Client: How does a small protein grip a surface where exposed hydrophobic side chains lie among charges and backbone groups that need polar partners? My target is a chloramphenicol phosphotransferase (CPT) family protein from Alphaproteobacteria, and my binder is a 63-residue minibinder.

Target: MNSKNTQTGKVIILNGTSSAGKTTLAKEIQARFKSVYLHCSSDMFWNMTPRRIPASSINFPNLKLAMAQSIKCLALTGHNVVVDTIFPGRQSQDDIIKTLGDIESITVKIECSLAELNRREQVRGDRKPGLAASQITTAHTDIIYDLTIKTDENSPHECVQKLKRAFPHFDS

Starting binder: MKLADRLIKYLAENFGFKVVAEEGVQKDSDGFDIYFFELEDGEVVAVFYNEDGEMVIEYPPRQ

Predicted structure:
């Protein structure tokens, strides 16, 4: 669904555990890339749901499908997208890549040591302690990555510069 | 012991996630269960096994 004069947007997928720095990096990409990037996160889709309805009443697989289709729609209409997510497994990565089809995308590993993840959870106080630890062993299993960014070793600015150097055409 | 009871025990022992209720269960596209557990702090987690047999815990925020 492209306009006649609109180039298809590009997609940057940030995958990592809770507290790994995905949202911070997504915002830094938005702030520092010359090209405009829209931020799409799994949290945004859950936040659409009414608070009075149990989470189990929201169709979990279909909400994830809706997110993938939304990313595709944004890209086909000429918008670059930075995606902020946690894959439950390789099949989830395969599903989004298949949905995107010919839309150009990269998948970025957002890595942070467990010690630093735990420290971030304590300092922020907005997440259940132990959430990152519960995800660290499964978040990256069998995922195929184009780049690794270590947010415990690099500032958000340094992370964006690494991304720009590796994939300069994503900031055109 | 039912699968749900094993999951509840695992959550408590390994991560300190103490389940107070099974809010509900869904099926994924392959027919496997997705459990929604309410924790003692009022948060809900989705718990299921992925295709590799690993226990995945997702946190659907803000209900």
């Amino acid at each position: 669904m492209n306009s006649k004069n609109t180039q298809t947007g590009k997609v940057i997928i940030l995958n990592g555990t809770s507290s790994a720095g995905k949202t911070t990096l997504a915002k830094e990409i938005q702030a520092r890339f010359k090209s405009v990037y829209l931020h799409c996160s799994s949290d945004m889709f859950w936040n659409m749901t009414p608070r009075r309805i149990p989470a189990s009443s929201i169709n979990f697989p279909n909400l994830k499908l809706a997110m993938a289709q939304s990313i595709k729609c944004l890209a086909l209409t000429g918008h670059n997208v930075v995606v902020d997510t946690i894959f439950p497994g390789r099949q989830s990565q395969d599903d989004i890549i298949k949905t995107l089809g010919d839309i150009e995308s990269i998948t970025v590993k957002i890595e942070c040591s467990l010690a630093e993840l735990n420290r971030r959870e304590q300092v922020r106080g907005d997440r259940k302690p132990g959430l990152a630890a519960s995800q660290i062993t499964t978040a990256h299993t069998d995922i195929i990555y184009d780049l690794t960014i270590k947010t415990d070793e690099n500032s958000p600015h340094e992370c964006v510069q690494k991304l720009k150097r590796a994939f300069p055409h994503f900031d055109s | 012991m039912k699968l749900a009871d094993r999951l509840i025990k695992y959550l408590a022992e390994n991560f300190g996630f103490k389940v107070v209720a099974e809010e509900g269960v869904q099926k994924d596209s392959d027919g496997f269960d997705i459990y929604f557990f309410e924790l003692e702090d009022g948060e809900v987690v989705a718990v299921f096994y992925n295709e590799d047999g690993e226990m995945v815990i997702e946190y659907p925020p803000r209900q």

Consultant: It has to cover the greasy parts while replacing the hydrogen bonds that water supplied. All structures and binding outcomes here are computed predictions, not measurements. We compare each variant with the parent sequence, meaning the best binder so far.

Client: Is it true that p.Tyr59Arg would leave binding unaffected?

Consultant: Yes, predicted binding is essentially unaffected. In the binder's fourth strand, Tyr59 rests against target Arg127 and Leu131. Arginine keeps the leucine contact but brings like charge near Arg127, apparently at little cost. The parent sequence stays.

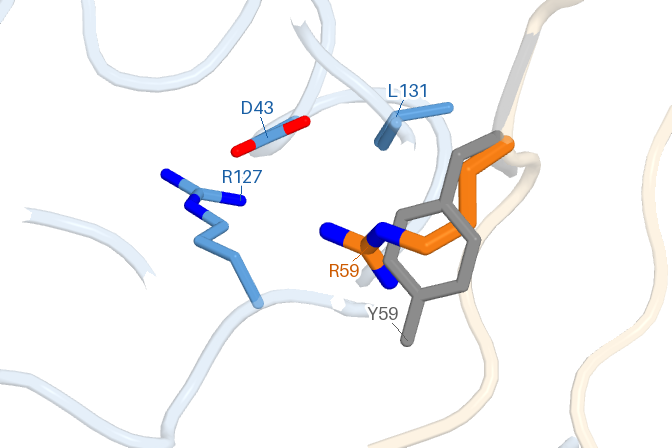
The p.Tyr59Arg site near target Arg127 and Leu131, with the old side chain gray, the new one orange and target residues blue. These views use one predicted model apiece and draw its polar contacts as dashes; some don't hold up in repeat predictions, and the text doesn't count them.

Client: Explain what p.Ala46Thr does to binding.

Consultant: It leaves predicted binding about the same. Either side chain at this third-strand position touches target Phe60, although binder Glu58 loses contact with that ring. There seems to be room for threonine, but no reward.

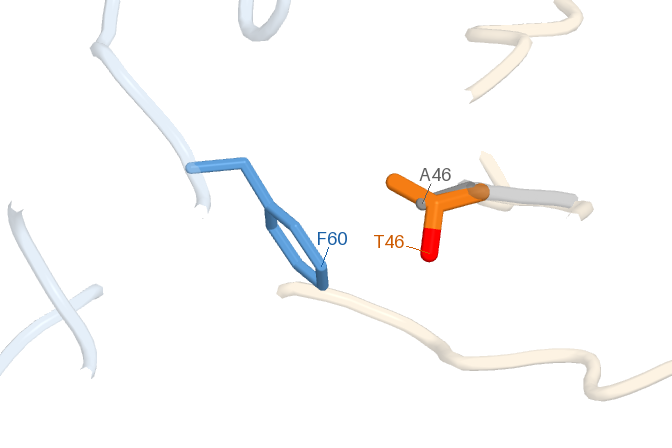
The p.Ala46Thr mutation beside target Phe60.

Client: Does p.Phe15Val+p.Phe17Trp+p.Glu54Leu improve recognition of the target?

Consultant: No, modelled recognition barely changes. In the binder's helix, Val15 trades target Ala133 for Gly130, while Trp17 in the adjoining loop gains a hydrogen bond to the target's Pro129 backbone. Fourth-strand Leu54 loses glutamate's hydrogen bond to target Thr141, bonding instead to Thr138 through its backbone. Gains and losses may cancel.

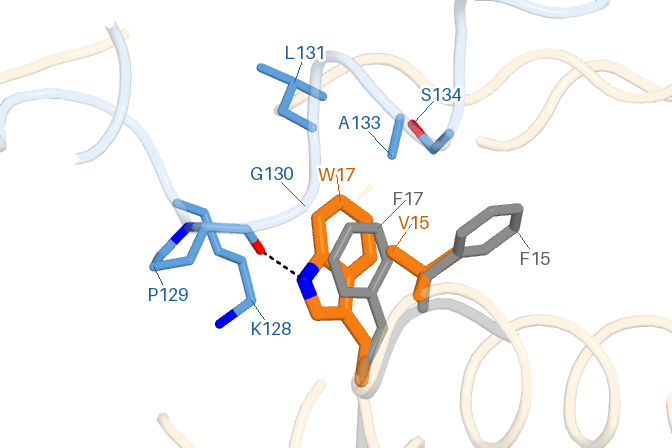
The p.Phe15Val+p.Phe17Trp mutations along target Lys128, Pro129, Gly130 and Ser134.

Client: Would p.Pro60Ile leave binding unaffected?

Consultant: No, binding is predicted to rise, and this becomes the parent sequence. Both side chains meet target Trp46 from the binder's C-terminal loop, and binder Gln26 now also touches target Phe60. Isoleucine may fit the tryptophan better or free the backbone, but the contacts alone don't settle why.

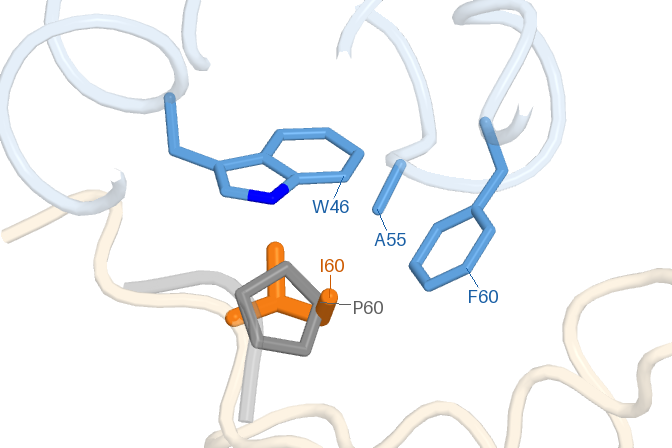
The p.Pro60Ile mutation with target Trp46, Ala55 and Phe60.

Client: What does p.Tyr59Met do to binding?

Consultant: Predicted binding is about unchanged. Methionine exchanges target Arg127 for Lys128 and still reaches Leu131. Tyrosine, arginine and methionine all touch that leucine, suggesting that a long side chain suffices.

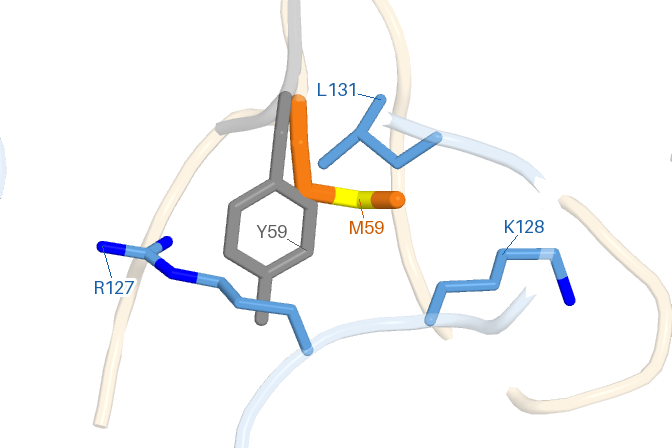
The p.Tyr59Met mutation among target Arg127, Lys128 and Leu131.

Client: Does p.Ser29Phe confer better recognition?

Consultant: No, the prediction is much the same. This binder loop serine has no lasting target contact, whereas phenylalanine reaches target Pro61. Aromatic rings often pair well with proline, but this pairing alone doesn't earn a place in the parent sequence.

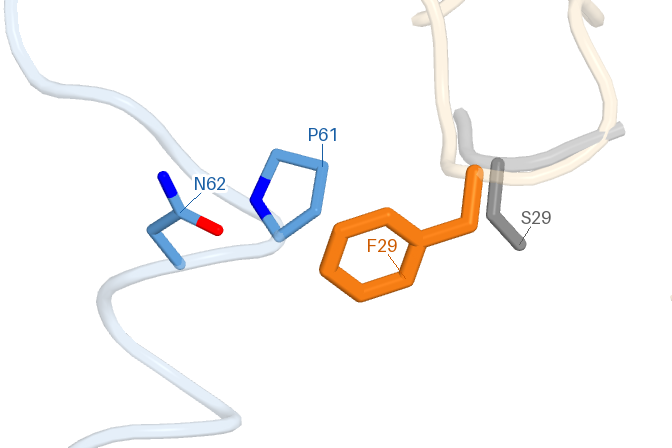
The p.Ser29Phe mutation near target Pro61 and Asn62.

Client: Is it true that p.Phe15Val+p.Tyr35Ile+p.Ile57Val would leave binding unaffected?

Consultant: Yes, essentially, as modelled. Val15 again touches target Gly130 and Ser134, and second-strand position 35 makes no sustained contact either way. Fourth-strand Val57 preserves isoleucine's contact with target Ser134 and its backbone hydrogen bond to Gln135, which needs no particular side chain.

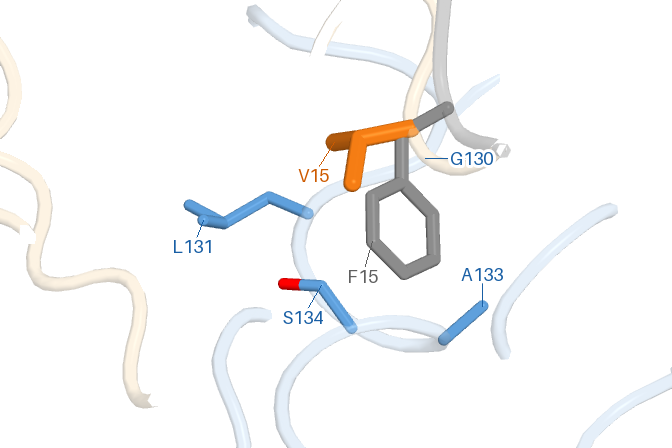
The p.Phe15Val mutation facing target Gly130, Ala133 and Ser134.

Client: Explain the effect of p.Glu43Lys.

Consultant: Expected binding stays about level. Third-strand Glu43 only grazes target Lys128, and the lysine lies against Arg127 instead. Reversing the charge beside these basic residues is tolerated, perhaps because the glutamate formed no salt bridge.

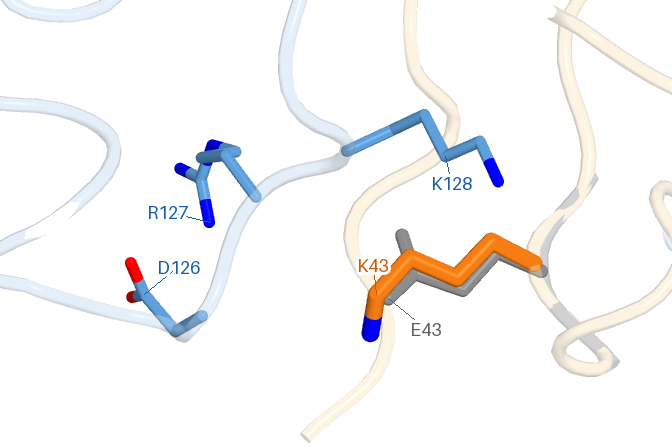
The p.Glu43Lys mutation near target Arg127 and Lys128.

Client: Does p.Pro61Phe improve recognition?

Consultant: No, predicted recognition is effectively unchanged. The binder's Pro61, in its C-terminal loop, touches target Asp43 and Trp46. Phenylalanine keeps Asp43 but swaps Trp46 for Arg127, seemingly an even exchange. Ile60 remains the only mutation carried forward.

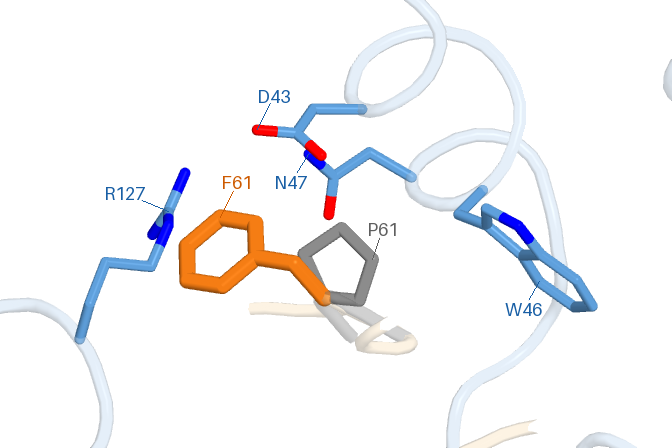
The p.Pro61Phe mutation with target Asp43, Trp46 and Arg127.

Client: Would p.Ile34Phe leave binding unaffected?

Consultant: No, predicted binding drops sharply. Second-strand Ile34 nestles against target Phe60 and Pro61, but phenylalanine retains only Pro61. Binder Glu23 also loses a hydrogen bond to target Ser56, and binder Gln26 its packing against Asn59 and Phe60. The ring is probably too bulky here and disturbs its neighbours.

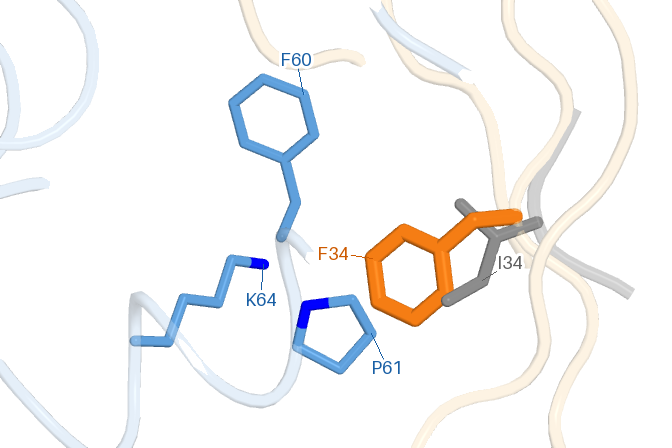
The p.Ile34Phe mutation beside target Phe60 and Pro61.

Client: What does p.Phe17Leu+p.Glu23Ile+p.Gln26Ala do to binding?

Consultant: It severely impairs modelled binding, and the binder docks differently. Leu17 loses phenylalanine's contacts with target Lys128 and Gly130. In the first strand, Glu23 hydrogen-bonds to target Ala55 and Ser56, and Gln26 to the backbone of Ser56, Ile58 and Phe60. Their replacements offer only nonpolar contact. Losing that network is a plausible cause, though this variant cannot apportion blame.

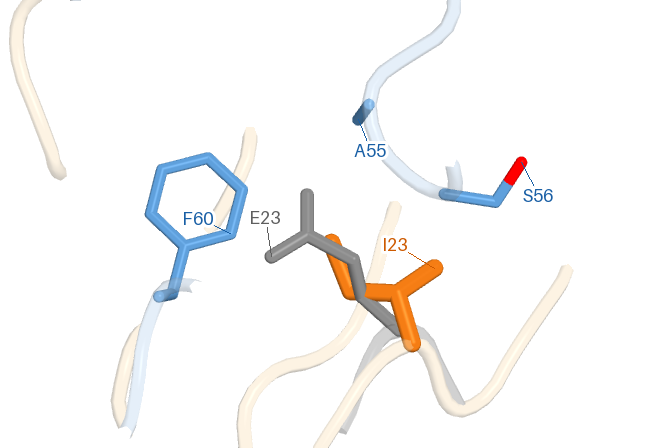
The p.Glu23Ile mutation near target Ala55, Ser56 and Phe60, with the old binder laid onto the new pose.

Client: Does p.Glu58Thr confer improved recognition?

Consultant: No, predicted recognition worsens. Fourth-strand Glu58 touches target Phe60 and forms a salt bridge with Lys64. Threonine still meets the ring, but it is short and uncharged, and the missing salt bridge probably explains the decline.

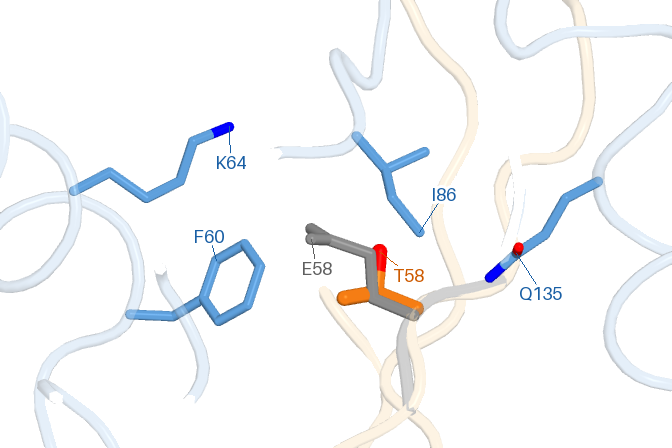
The p.Glu58Thr mutation with target Phe60 and Lys64.

Client: Is it true that p.Phe36Tyr would leave binding unaffected?

Consultant: No, it is predicted to fall. Both rings sit against target Ala55, Ser56 and Phe60 from the second strand, but binder Glu23 loses side-chain hydrogen bonds to Ser56. The added hydroxyl may crowd that polar network.

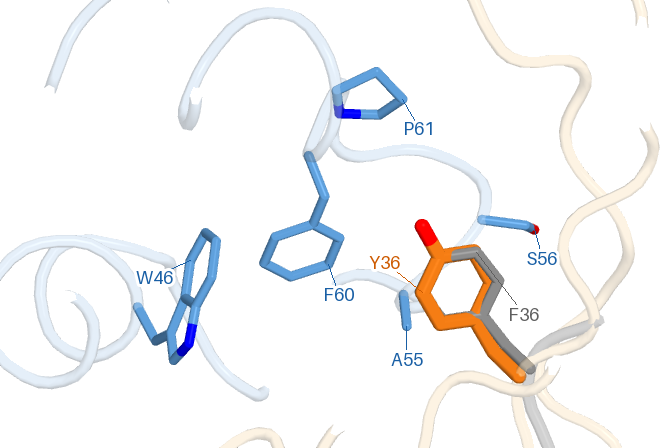
The p.Phe36Tyr mutation against target Ala55, Ser56 and Phe60.

Client: Explain what p.Phe36Met does.

Consultant: It impairs computed binding. Methionine keeps target Ser56 and Phe60 but misses Ala55, and binder Glu23 again loses a bond to Ser56. Taken with tyrosine, this suggests that phenylalanine's exact shape matters beyond its hydrophobicity.

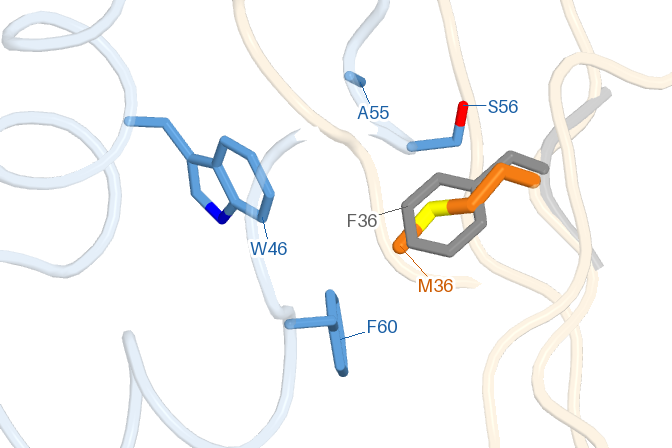
The p.Phe36Met mutation near target Ala55, Ser56 and Phe60.

Client: Does p.Glu23Phe improve recognition?

Consultant: No, predicted recognition becomes much worse, and the binder shifts. Phenylalanine touches target Ala55, Ser56 and Phe60 but makes none of glutamate's hydrogen bonds, and binder Gln26 lets go of the Ser56 backbone. As with the variant containing Ile23, nonpolar contact seems a poor substitute here.

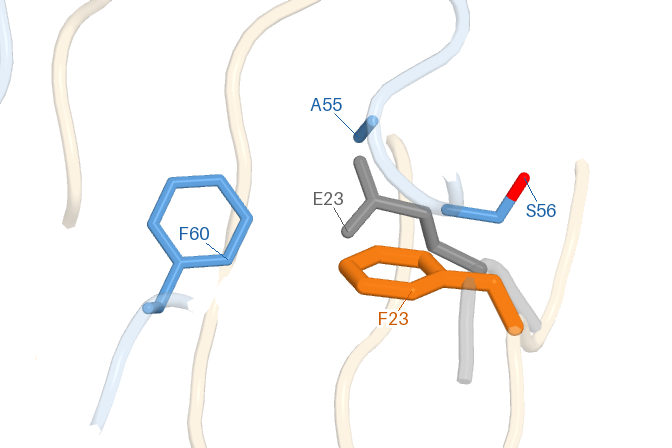
The p.Glu23Phe mutation near target Ala55, Ser56 and Phe60, with the old binder laid onto the new pose.

Client: Would p.Leu39His leave binding unaffected?

Consultant: No, modelled binding falls steeply. Second-strand Leu39 lies along target Lys128, whereas histidine finds no stable partner. The binder moves, taking its Phe17 off Lys128 and Gly130 and its Phe15 off Ser134. Leucine against the lysine's hydrocarbon stem may hold this side in place.

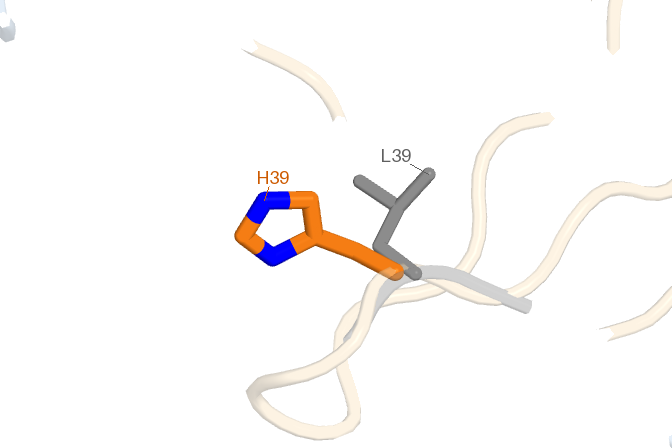
The p.Leu39His mutation, with the old binder laid onto the new pose and no target residue close enough to draw.

Client: What does p.Phe15Val+p.Ser29Phe+p.Glu54Gln do to binding?

Consultant: It enhances predicted binding, so all three mutations join Ile60 in the parent sequence. Val15 keeps target Ser134 but loses Ala133, and Phe29 reaches target Pro61. Gln54 preserves glutamate's contacts with target Thr138 and Thr141 and adds a hydrogen bond to the Thr137 backbone. An amide can donate to a carbonyl, which a carboxylate cannot. That makes Gln54 an appealing explanation, but it is never tested alone, and the mutations may cooperate.

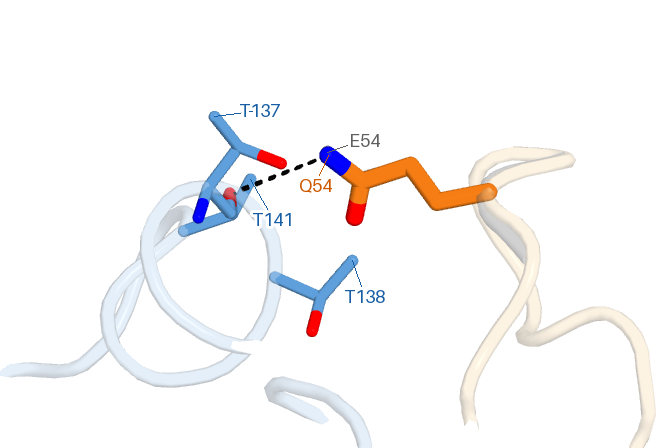
The p.Glu54Gln mutation with target Thr137, Thr138 and Thr141.

Client: Does p.Phe17Tyr+p.Glu40Asp+p.Val56Ala confer improved recognition?

Consultant: No, the prediction worsens. Tyr17 adds hydrogen bonds to the target backbone at Lys128 and Leu131, loop residue Asp40 gains a salt bridge with Lys128, and fourth-strand Ala56 still touches target Pro88. However, binder Glu23 loses packing against target Ala55 and Ser56, and binder Gln26 against Phe60. Those losses may outweigh the gains, but no single mutation can be blamed.

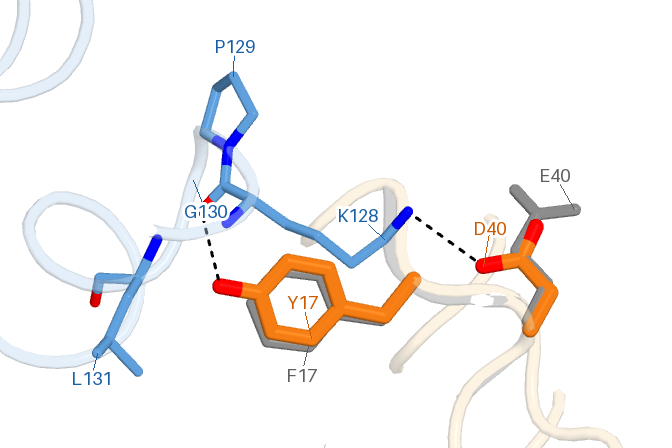
The p.Phe17Tyr+p.Glu40Asp mutations around target Lys128, Gly130 and Leu131.

Client: Is it true that p.Gln54Tyr would leave binding unaffected?

Consultant: No, predicted binding drops heavily. Tyrosine touches target Thr141 but loses glutamine's hydrogen bonds to it and to Thr137, while binder Asn50 loses its bond to the target's Pro88 backbone. Since the variant containing Leu54 tolerates losing the Thr141 bond, the ring's bulk is probably part of the problem.

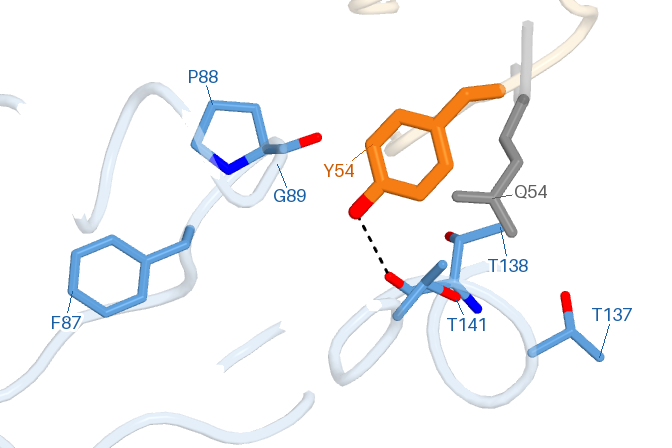
The p.Gln54Tyr mutation among target Pro88, Thr137, Thr138 and Thr141.

Client: Which design comes out best overall?

Consultant: The one carrying p.Phe15Val+p.Ser29Phe+p.Glu54Gln+p.Pro60Ile. It is predicted to bind far better than the starting binder, with a confidently modelled interface.

Final binder: MKLADRLIKYLAENVGFKVVAEEGVQKDFDGFDIYFFELEDGEVVAVFYNEDGQMVIEYIPRQ

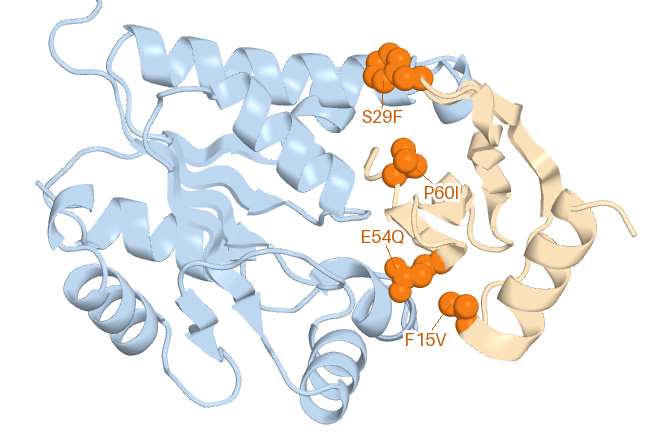
The whole final complex, with the target pale blue, the binder pale orange and side chains that differ from the start as orange spheres.

Client: So what does this target want from a binder?

Consultant: The predictions favor a closely fitted hydrophobic patch bordered by hydrogen bonds. Binder Ile34 and Phe36 cover target Phe60, while binder Glu23 and Gln26 supply polar partners for the target stretch from Ala55 to Phe60. They also favor binder Leu39 against target Lys128, an acid at position 58 for target Lys64, and isoleucine over proline at position 60 beside target Trp46. At position 54, a slender polar side chain such as glutamine suits the target's threonines, with Val15 and Phe29 accompanying it in the best design.

Binder positions 43, 46, 59 and 61 tolerate the replacements tried. The predictions argue against aromatic rings at binder positions 23, 34 and 54, tyrosine or methionine at 36, histidine at 39 and threonine at 58. Above all, they disfavor adding contacts at the expense of the existing fit around target Ser56 and Phe60.